# Minibinder design against an Archaeoglobales phage tail protein

The target is a phage tail protein from Archaeoglobales, possibly a single domain of it.

Target sequence: MTFLYKVKDIKVFVDGVEVTGLKEVAITPKGDQDAVKPIKDWTGKTVGYSIKDDTDAEGHITVLASSPSVPHLLNLASSKKPVQVVIVAENKDAVNFSKITADDCIFSYPESKPESEEYSLEFKFIGTNFQIEA

Starting binder sequence: SEEEEEERRERRREEFLDQLEALAKYAGKDPEDYLDIAEELFEEYSKPGEFARGIIALYEAITQ

Modelled complex:
Amino acid sequence: MTFLYKVKDIKVFVDGVEVTGLKEVAITPKGDQDAVKPIKDWTGKTVGYSIKDDTDAEGHITVLASSPSVPHLLNLASSKKPVQVVIVAENKDAVNFSKITADDCIFSYPESKPESEEYSLEFKFIGTNFQIEA
Amino acid sequence: SEEEEEERRERRREEFLDQLEALAKYAGKDPEDYLDIAEELFEEYSKPGEFARGIIALYEAITQ
């Protein structure tokens, strides 16, 4: 189960600092298909998640090439400093969670993602202790 | 067209120089000290798919 979000419904914090110029974030809990399972009520609404202990995570954060967050993300990628990634829902009606976290995330140097009007930079990461709250 | 390619390249150059300013400021450096290096790196990594490599090289030049 992959959680892929565009900027309008969420905020992303890396090492406690909000990522600006955000285009996209993706995070995937690693494990078998049962590592993360939604818990639904009788109407089919997600009211919680069952998560196996010590579930690893991988994902990416894509920012506009002009993003003021680029220096910080480059510093994390070059230093390999383990940091927390937090994804917070701005509009809970648009998404099925209130908060996603991954701990001890290690970032890689970015790759270009050319677009028709502007470029974006994709920073990949791997982390641990995937958590998701409804 | 050739005109569209030139506009895209100029936009990439503007974005590259915006990141020079941001990277230098982050590292506590004067961006004017790195203008020649930044121009050389942009020219070296001027193809569309090379933008990230140019930014990485610029970051390393500023922070070495």
């Amino acid at each position: 189960m992959t959680f892929l979000y565009k900027v309008k419904d969420i905020k992303v914090f890396v090492d406690g600092v909000e990522v600006t110029g955000l285009k996209e974030v993706a995070i995937t809990p690693k494990g078998d298909q049962d590592a993360v399972k939604p818990i639904k009520d009788w109407t089919g609404k997600t009211v919680g998640y069952s998560i196996k202990d010590d579930t690893d995570a991988e994902g990416h954060i894509t920012v506009l090439a002009s993003s003021p967050s680029v220096p910080h993300l480059l510093n994390l990628a070059s230093s390999k400093k383990p940091v927390q990634v937090v994804i917070v829902a701005e509009n809970k009606d648009a998404v099925n969670f209130s908060k996603i976290t991954a701990d001890d995330c290690i970032f890689s140097y970015p790759e270009s993602k050319p677009e028709s009007e502007e470029y974006s930079l994709e920073f990949k990461f791997i982390g641990t202790n995937f958590q998701i709250e409804a | 067209s050739e005109e569209e390619e030139e506009e895209r390249r100029e936009r990439r150059r503007e974005e590259f120089l915006d990141q020079l300013e941001a990277l230098a400021k982050y590292a506590g450096k004067d961006p004017e000290d790195y203008l020649d290096i930044a121009e050389e790196l942009f020219e070296e990594y001027s193809k569309p798919g090379e933008f990230a490599r140019g930014i990485i090289a610029l970051y390393e030049a500023i922070t070495q």

All structures and outcomes described here are predicted by a model, and none has been measured.

Mutant 1. With R8N and I56L, the binder is far less likely to bind than the starting design, by the model. No reliable bound structure emerges. In helix 1, R8 has no lasting target contact, whereas I56 in helix 3 rests on target Y109 and P110. Leucine's different branching may fit that spot poorly, though the edits are not tested separately.

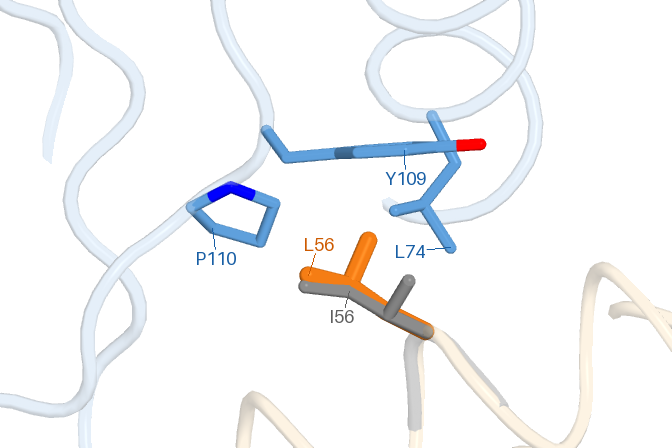
I56L overlaid on the earlier pose near target L74, Y109 and P110, with the old side chain gray, the new one orange and target residues blue. Each close-up shows one of several predicted models, with close polar atoms joined by dashes; the description keeps to bonds found in a majority of the models.

Mutant 2. R8L with I56M is predicted to destabilize the complex severely. The model again cannot place the binder with confidence. Methionine is hydrophobic but longer and more flexible than isoleucine, so shape may matter against target Y109 and P110.

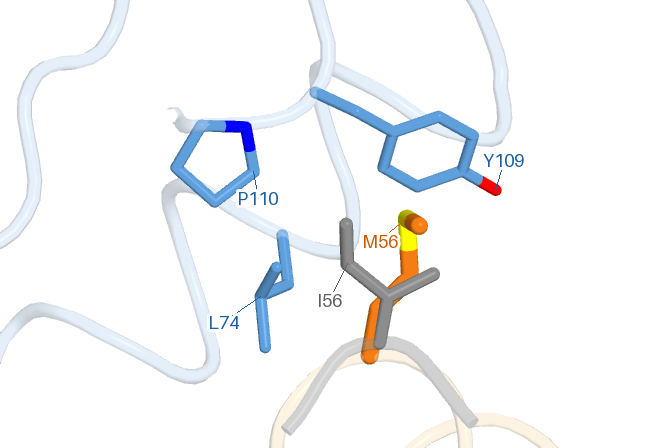
I56M with target L74, Y109 and P110.

Mutant 3. A22L, L23M and A52K give what is expected to be a much weaker binder, with no dependable pose. In the incumbent, helix 1 residue A22 grazes target P71 and L23 lies against it. A52, in helix 3, nestles against target P110, E111 and S112, its backbone hydrogen-bonded to S112. A long, charged lysine in that close fit is a plausible cause.

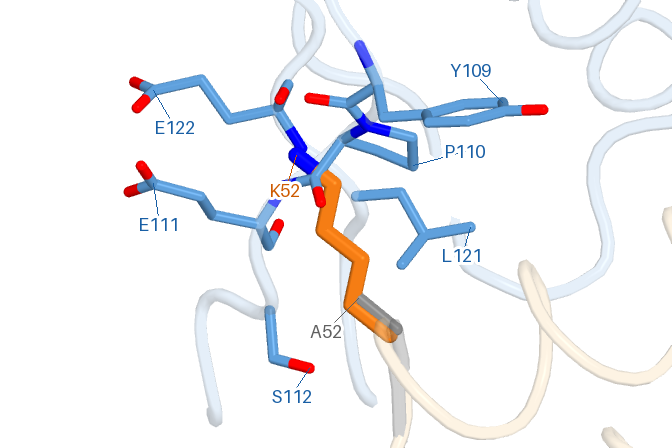
A52K overlaid on the earlier pose, with target Y109, P110, E111, S112, L121 and E122.

Mutant 4. R12L plus F51E is less likely to bind, by the model. L12 touches target Y119 as the arginine did. In helix 3, E51 keeps the backbone hydrogen bond to target S112, adds another bond to it and meets Y119, but gives up phenylalanine's contacts with A65 and L121. The polar gain probably does not repay the lost hydrophobic packing.

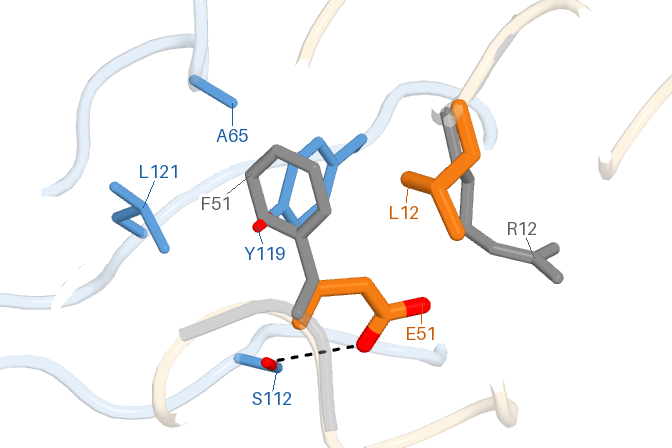
F51E and R12L with target A65, S112, Y119 and L121.

Mutant 5. Combining I56V and E60P is predicted to destabilize the complex greatly. The binding mode becomes uncertain. Valine offers less surface to target Y109 and P110, while proline cannot make E60's hydrogen bond to Y109 and may distort helix 3. Either could be responsible.

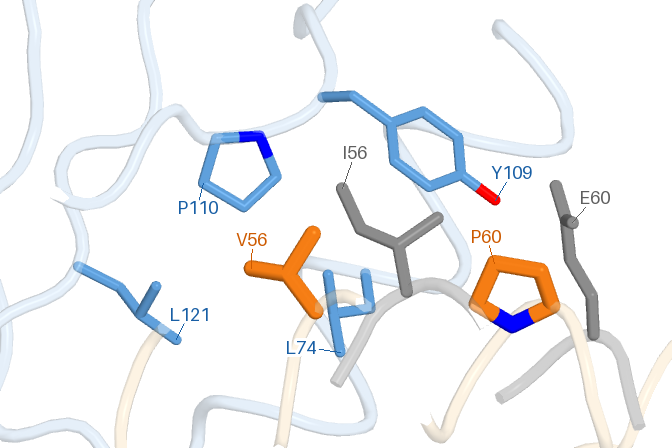
I56V and E60P with target L74, Y109, P110 and L121.

Mutant 6. The pair R11A and I56L is expected to make a far weaker binder. No trustworthy pose results. R11, in helix 1, has no persistent target contact in the incumbent, so suspicion falls on the edit shared with mutant 1, which reshapes the side chain facing target Y109 and P110.

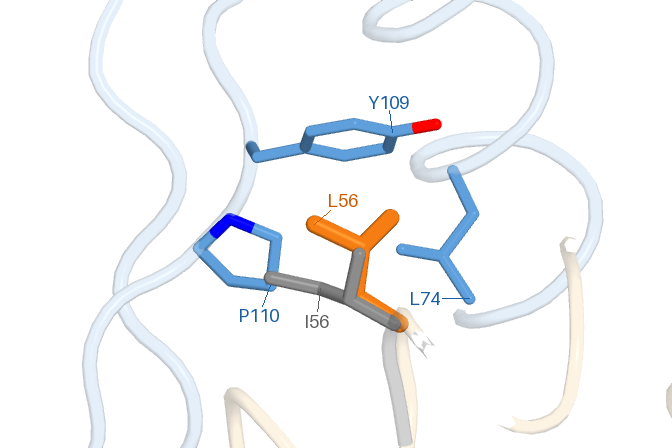
I56L overlaid on the earlier pose, beside target L74, Y109 and P110.

Mutant 7. Q19S, L23A and Y59M leave the design much less likely to bind, by the model, which finds no convincing complex. In helix 1, Q19 hydrogen-bonds to the backbone of target A65 and S67 and leans on V70, while L23 covers P71. In helix 3, Y59 lies against target L74, N75 and S78. Shortening the first two and removing the ring of the third probably strips away too much contact.

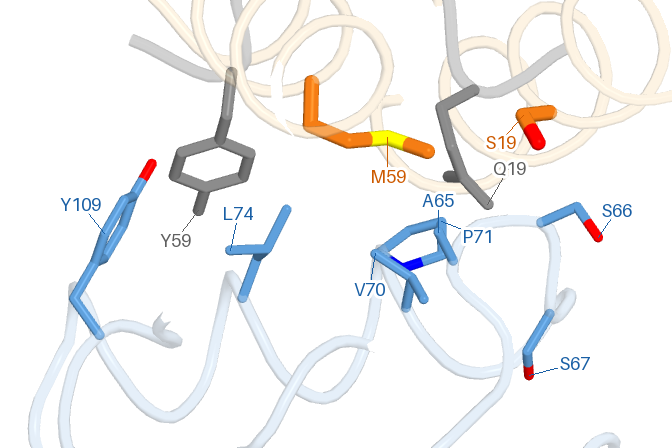
Y59M and Q19S with target A65, S66, S67, V70, P71, L74 and Y109.

Mutant 8. R8G, E15Q and Y59F are together predicted to stabilize the complex, and this mutant becomes the incumbent. In helix 1, E15 sat near the like charge of target E118. Neutral Q15 packs against A65, E118 and Y119 and hydrogen-bonds to the Y119 backbone, so relief of repulsion is a likely contributor. F59 keeps the tyrosine's packing while losing its hydrogen bonds to target N75 and S78, and binder Y26 gains one to N75. G8 makes no stable contact.

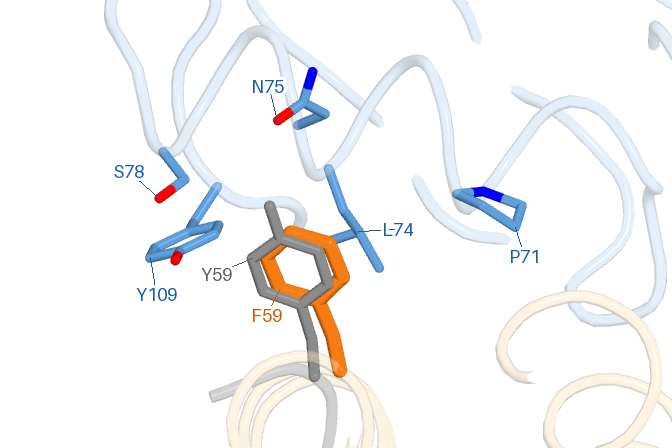
Y59F with target P71, L74, N75, S78 and Y109.

Mutant 9. A much weaker binder is expected from Q19H with A52V. H19 loses the hydrogen bonds to the target backbone and only brushes A65 and V70. V52 reaches target P110 and L121 but loses the backbone bond to S112, perhaps because its bulk holds the chains apart. Helix 1 also loosens, with R11 releasing target E117 and Q15 leaving A65 and E118.

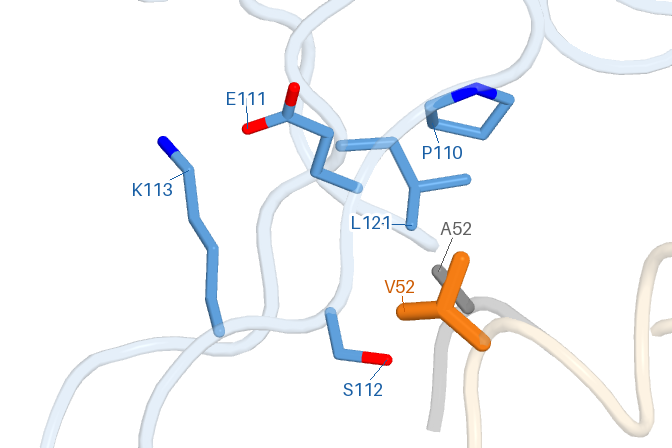
A52V with target P110, E111, S112, K113 and L121.

Mutant 10. A22L and F51L make the design more likely to bind, by the model, and both carry forward. L22 extends alanine's contact with target P71 to P68, a nonpolar surface that suits leucine. L51 stays on target A65 and forms a backbone hydrogen bond to S112, though it leaves Y119 and L121. Binder A52 gains target P110, and Q15 trades E118 for S66. Since A22L is tolerated here, it seems an unlikely culprit in mutant 3.

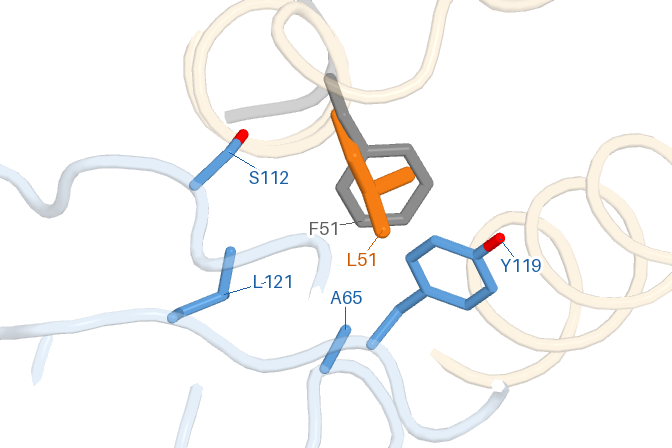
F51L with target A65, S112, Y119 and L121.

Mutant 11. L23I with G49E is expected to give a stronger binder and takes over as the incumbent. I23 still sits on target P71, and E49 in helix 3 keeps glycine's backbone hydrogen bond to S112. Elsewhere, binder D18 gains target S66 and F59 loses Y109. These small shifts do not clearly explain the result, although glutamate may steady the helix better than glycine.

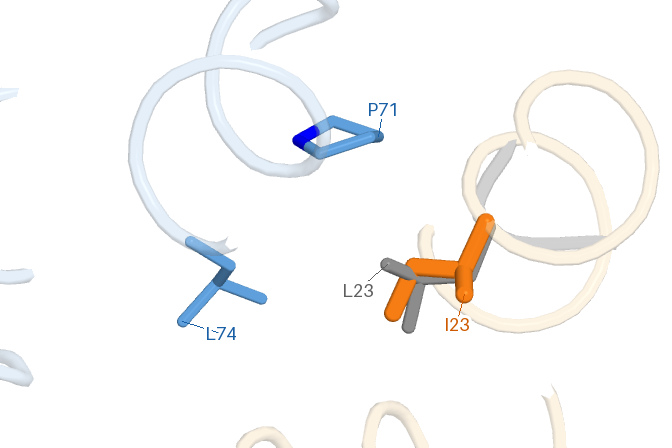
L23I with target P71 and L74.

Mutant 12. The model rates Y26V, P48S and A52Q as far less likely to bind. It yields no settled pose. Valine lacks the reach of Y26, which spans target P71, H72 and N75 from helix 1, and glutamine may crowd the A52 site at target P110 to S112. P48, in helix 3, only skims the target, making it a less obvious cause.

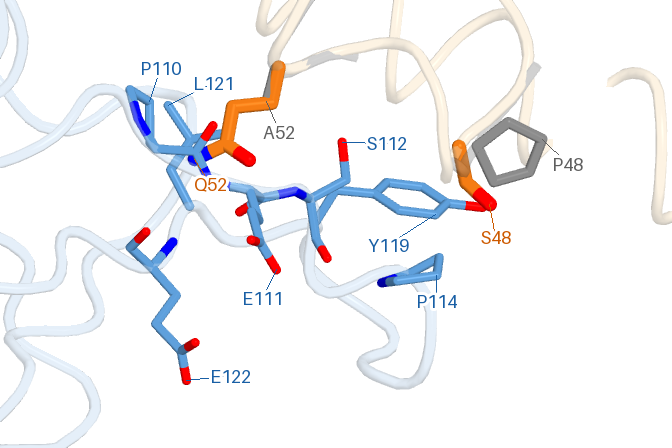
A52Q and P48S overlaid on the earlier pose, with target P110, E111, S112, P114, Y119, L121 and E122.

Mutant 13. Q15M, Q19R and L22I are predicted to destabilize the complex sharply. The binder's placement is unresolved. The edits remove the amides that bond to the target backbone at Y119, A65 and S67, and alter the side chain covering P68 and P71. Their separate effects are unknown.

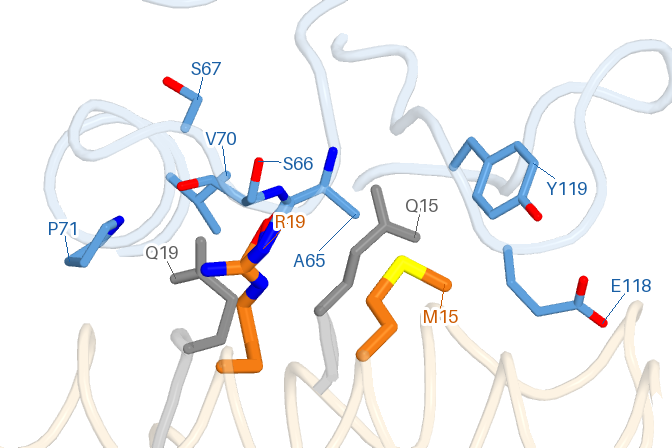
Q19R and Q15M with target A65, S66, S67, V70, P71, E118 and Y119.

Mutant 14. Carrying G8A and Q19F, the binder is expected to be much weaker. F19 still touches target V70, but its ring cannot hydrogen-bond to the A65 and S67 backbone. Binder Q15 slips off A65 and S66, and R12 loses its hydrogen bond to target Y119, although P48 gains contact there. Position 8 hardly meets the target, so the lost glutamine is the likelier cause.

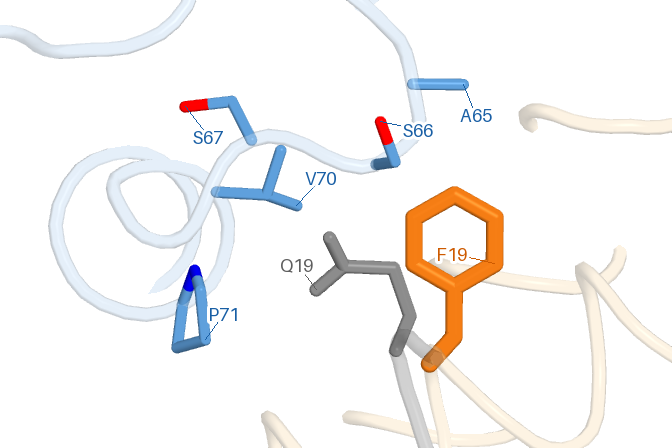
Q19F with target A65, S66, S67, V70 and P71.

Mutant 15. Y26F and E60P make binding far less likely, by the model. No credible pose remains. F26 keeps a ring but lacks the hydroxyl for bonding to target N75, and P60 forfeits the bond to Y109. Because the proline also appears in mutant 5 and may disrupt helix 3, Y26F cannot be judged alone.

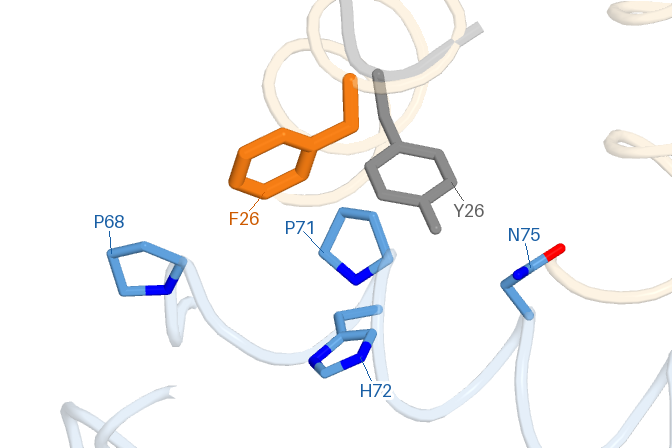
Y26F overlaid on the earlier pose, with target P68, P71, H72 and N75.

Mutant 16. R11K with Q15V leaves the predicted stability of the complex about unchanged, and the incumbent stays. K11 keeps contact with target Y119 but loses the bond to the E117 backbone. V15 holds A65 and S66 while releasing Y119, and binder D18 leaves S66. These contacts appear dispensable, suggesting that removing the negative charge at position 15 matters more than supplying an amide.

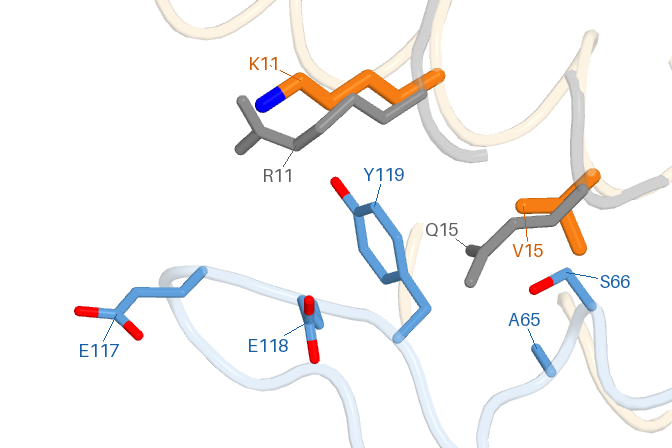
Q15V and R11K with target A65, S66, E117, E118 and Y119.

Mutant 17. D18I and D36E give a binder expected to be about as strong as the incumbent, and neither is kept. I18, in helix 1, touches target S66 as aspartate did, so this contact seems indifferent to polarity. Position 36, in helix 2, has no regular target contact with either residue.

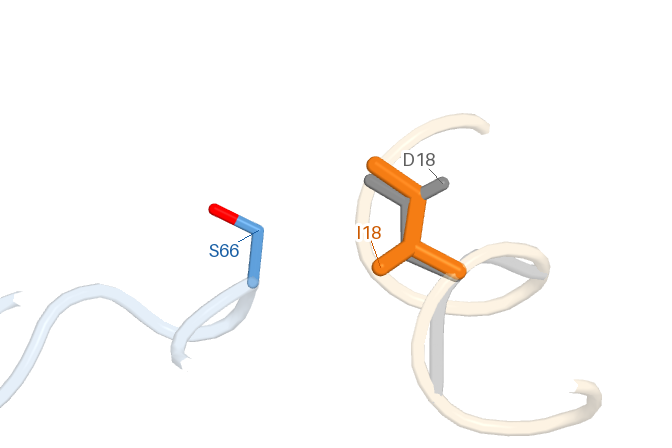
D18I with target S66.

The best design overall is mutant 11, carrying R8G, E15Q, A22L, L23I, G49E, F51L and Y59F. By the model, it is far more likely to bind than the starting design, and its interface is predicted with confidence.

Final binder sequence: SEEEEEEGRERRREQFLDQLELIAKYAGKDPEDYLDIAEELFEEYSKPEELARGIIALFEAITQ

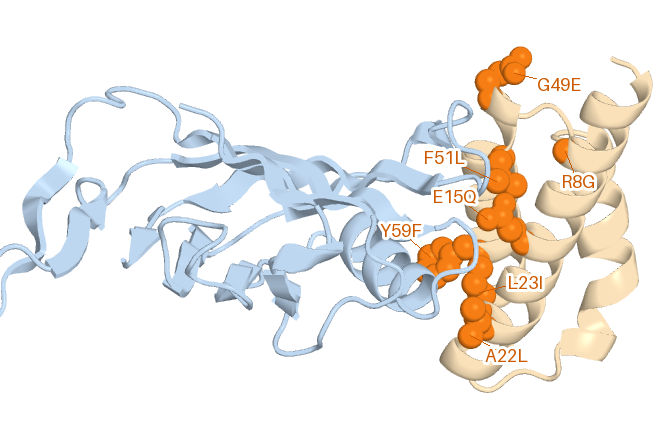
The final complex, with the target pale blue, the binder pale orange and side chains that differ from the start as orange spheres.

The predictions favor an interface carried by binder helices 1 and 3, though the evidence comes from combined edits. On helix 1, they favor Q19 for hydrogen bonding to the backbone of target A65 and S67, and a neutral residue such as glutamine or valine at position 15, near target E118. Hydrophobic L22 and I23 cover the target's P68 and P71 patch, with Y26 reaching H72 and N75.

On helix 3, the model prefers a hydrophobic residue at 51 against target A65, and a small alanine at 52 where the backbone approaches S112. It also favors I56 on target Y109 and P110, an aromatic ring at 59 against L74 and N75, and E60 bonded to Y109.

The predictions argue against negative charge at binder positions 15 and 51, larger side chains at 52, proline at 60, and replacing Q19 or I56, even with a close relative of isoleucine. Binder positions 11, 18 and 36 appear more forgiving.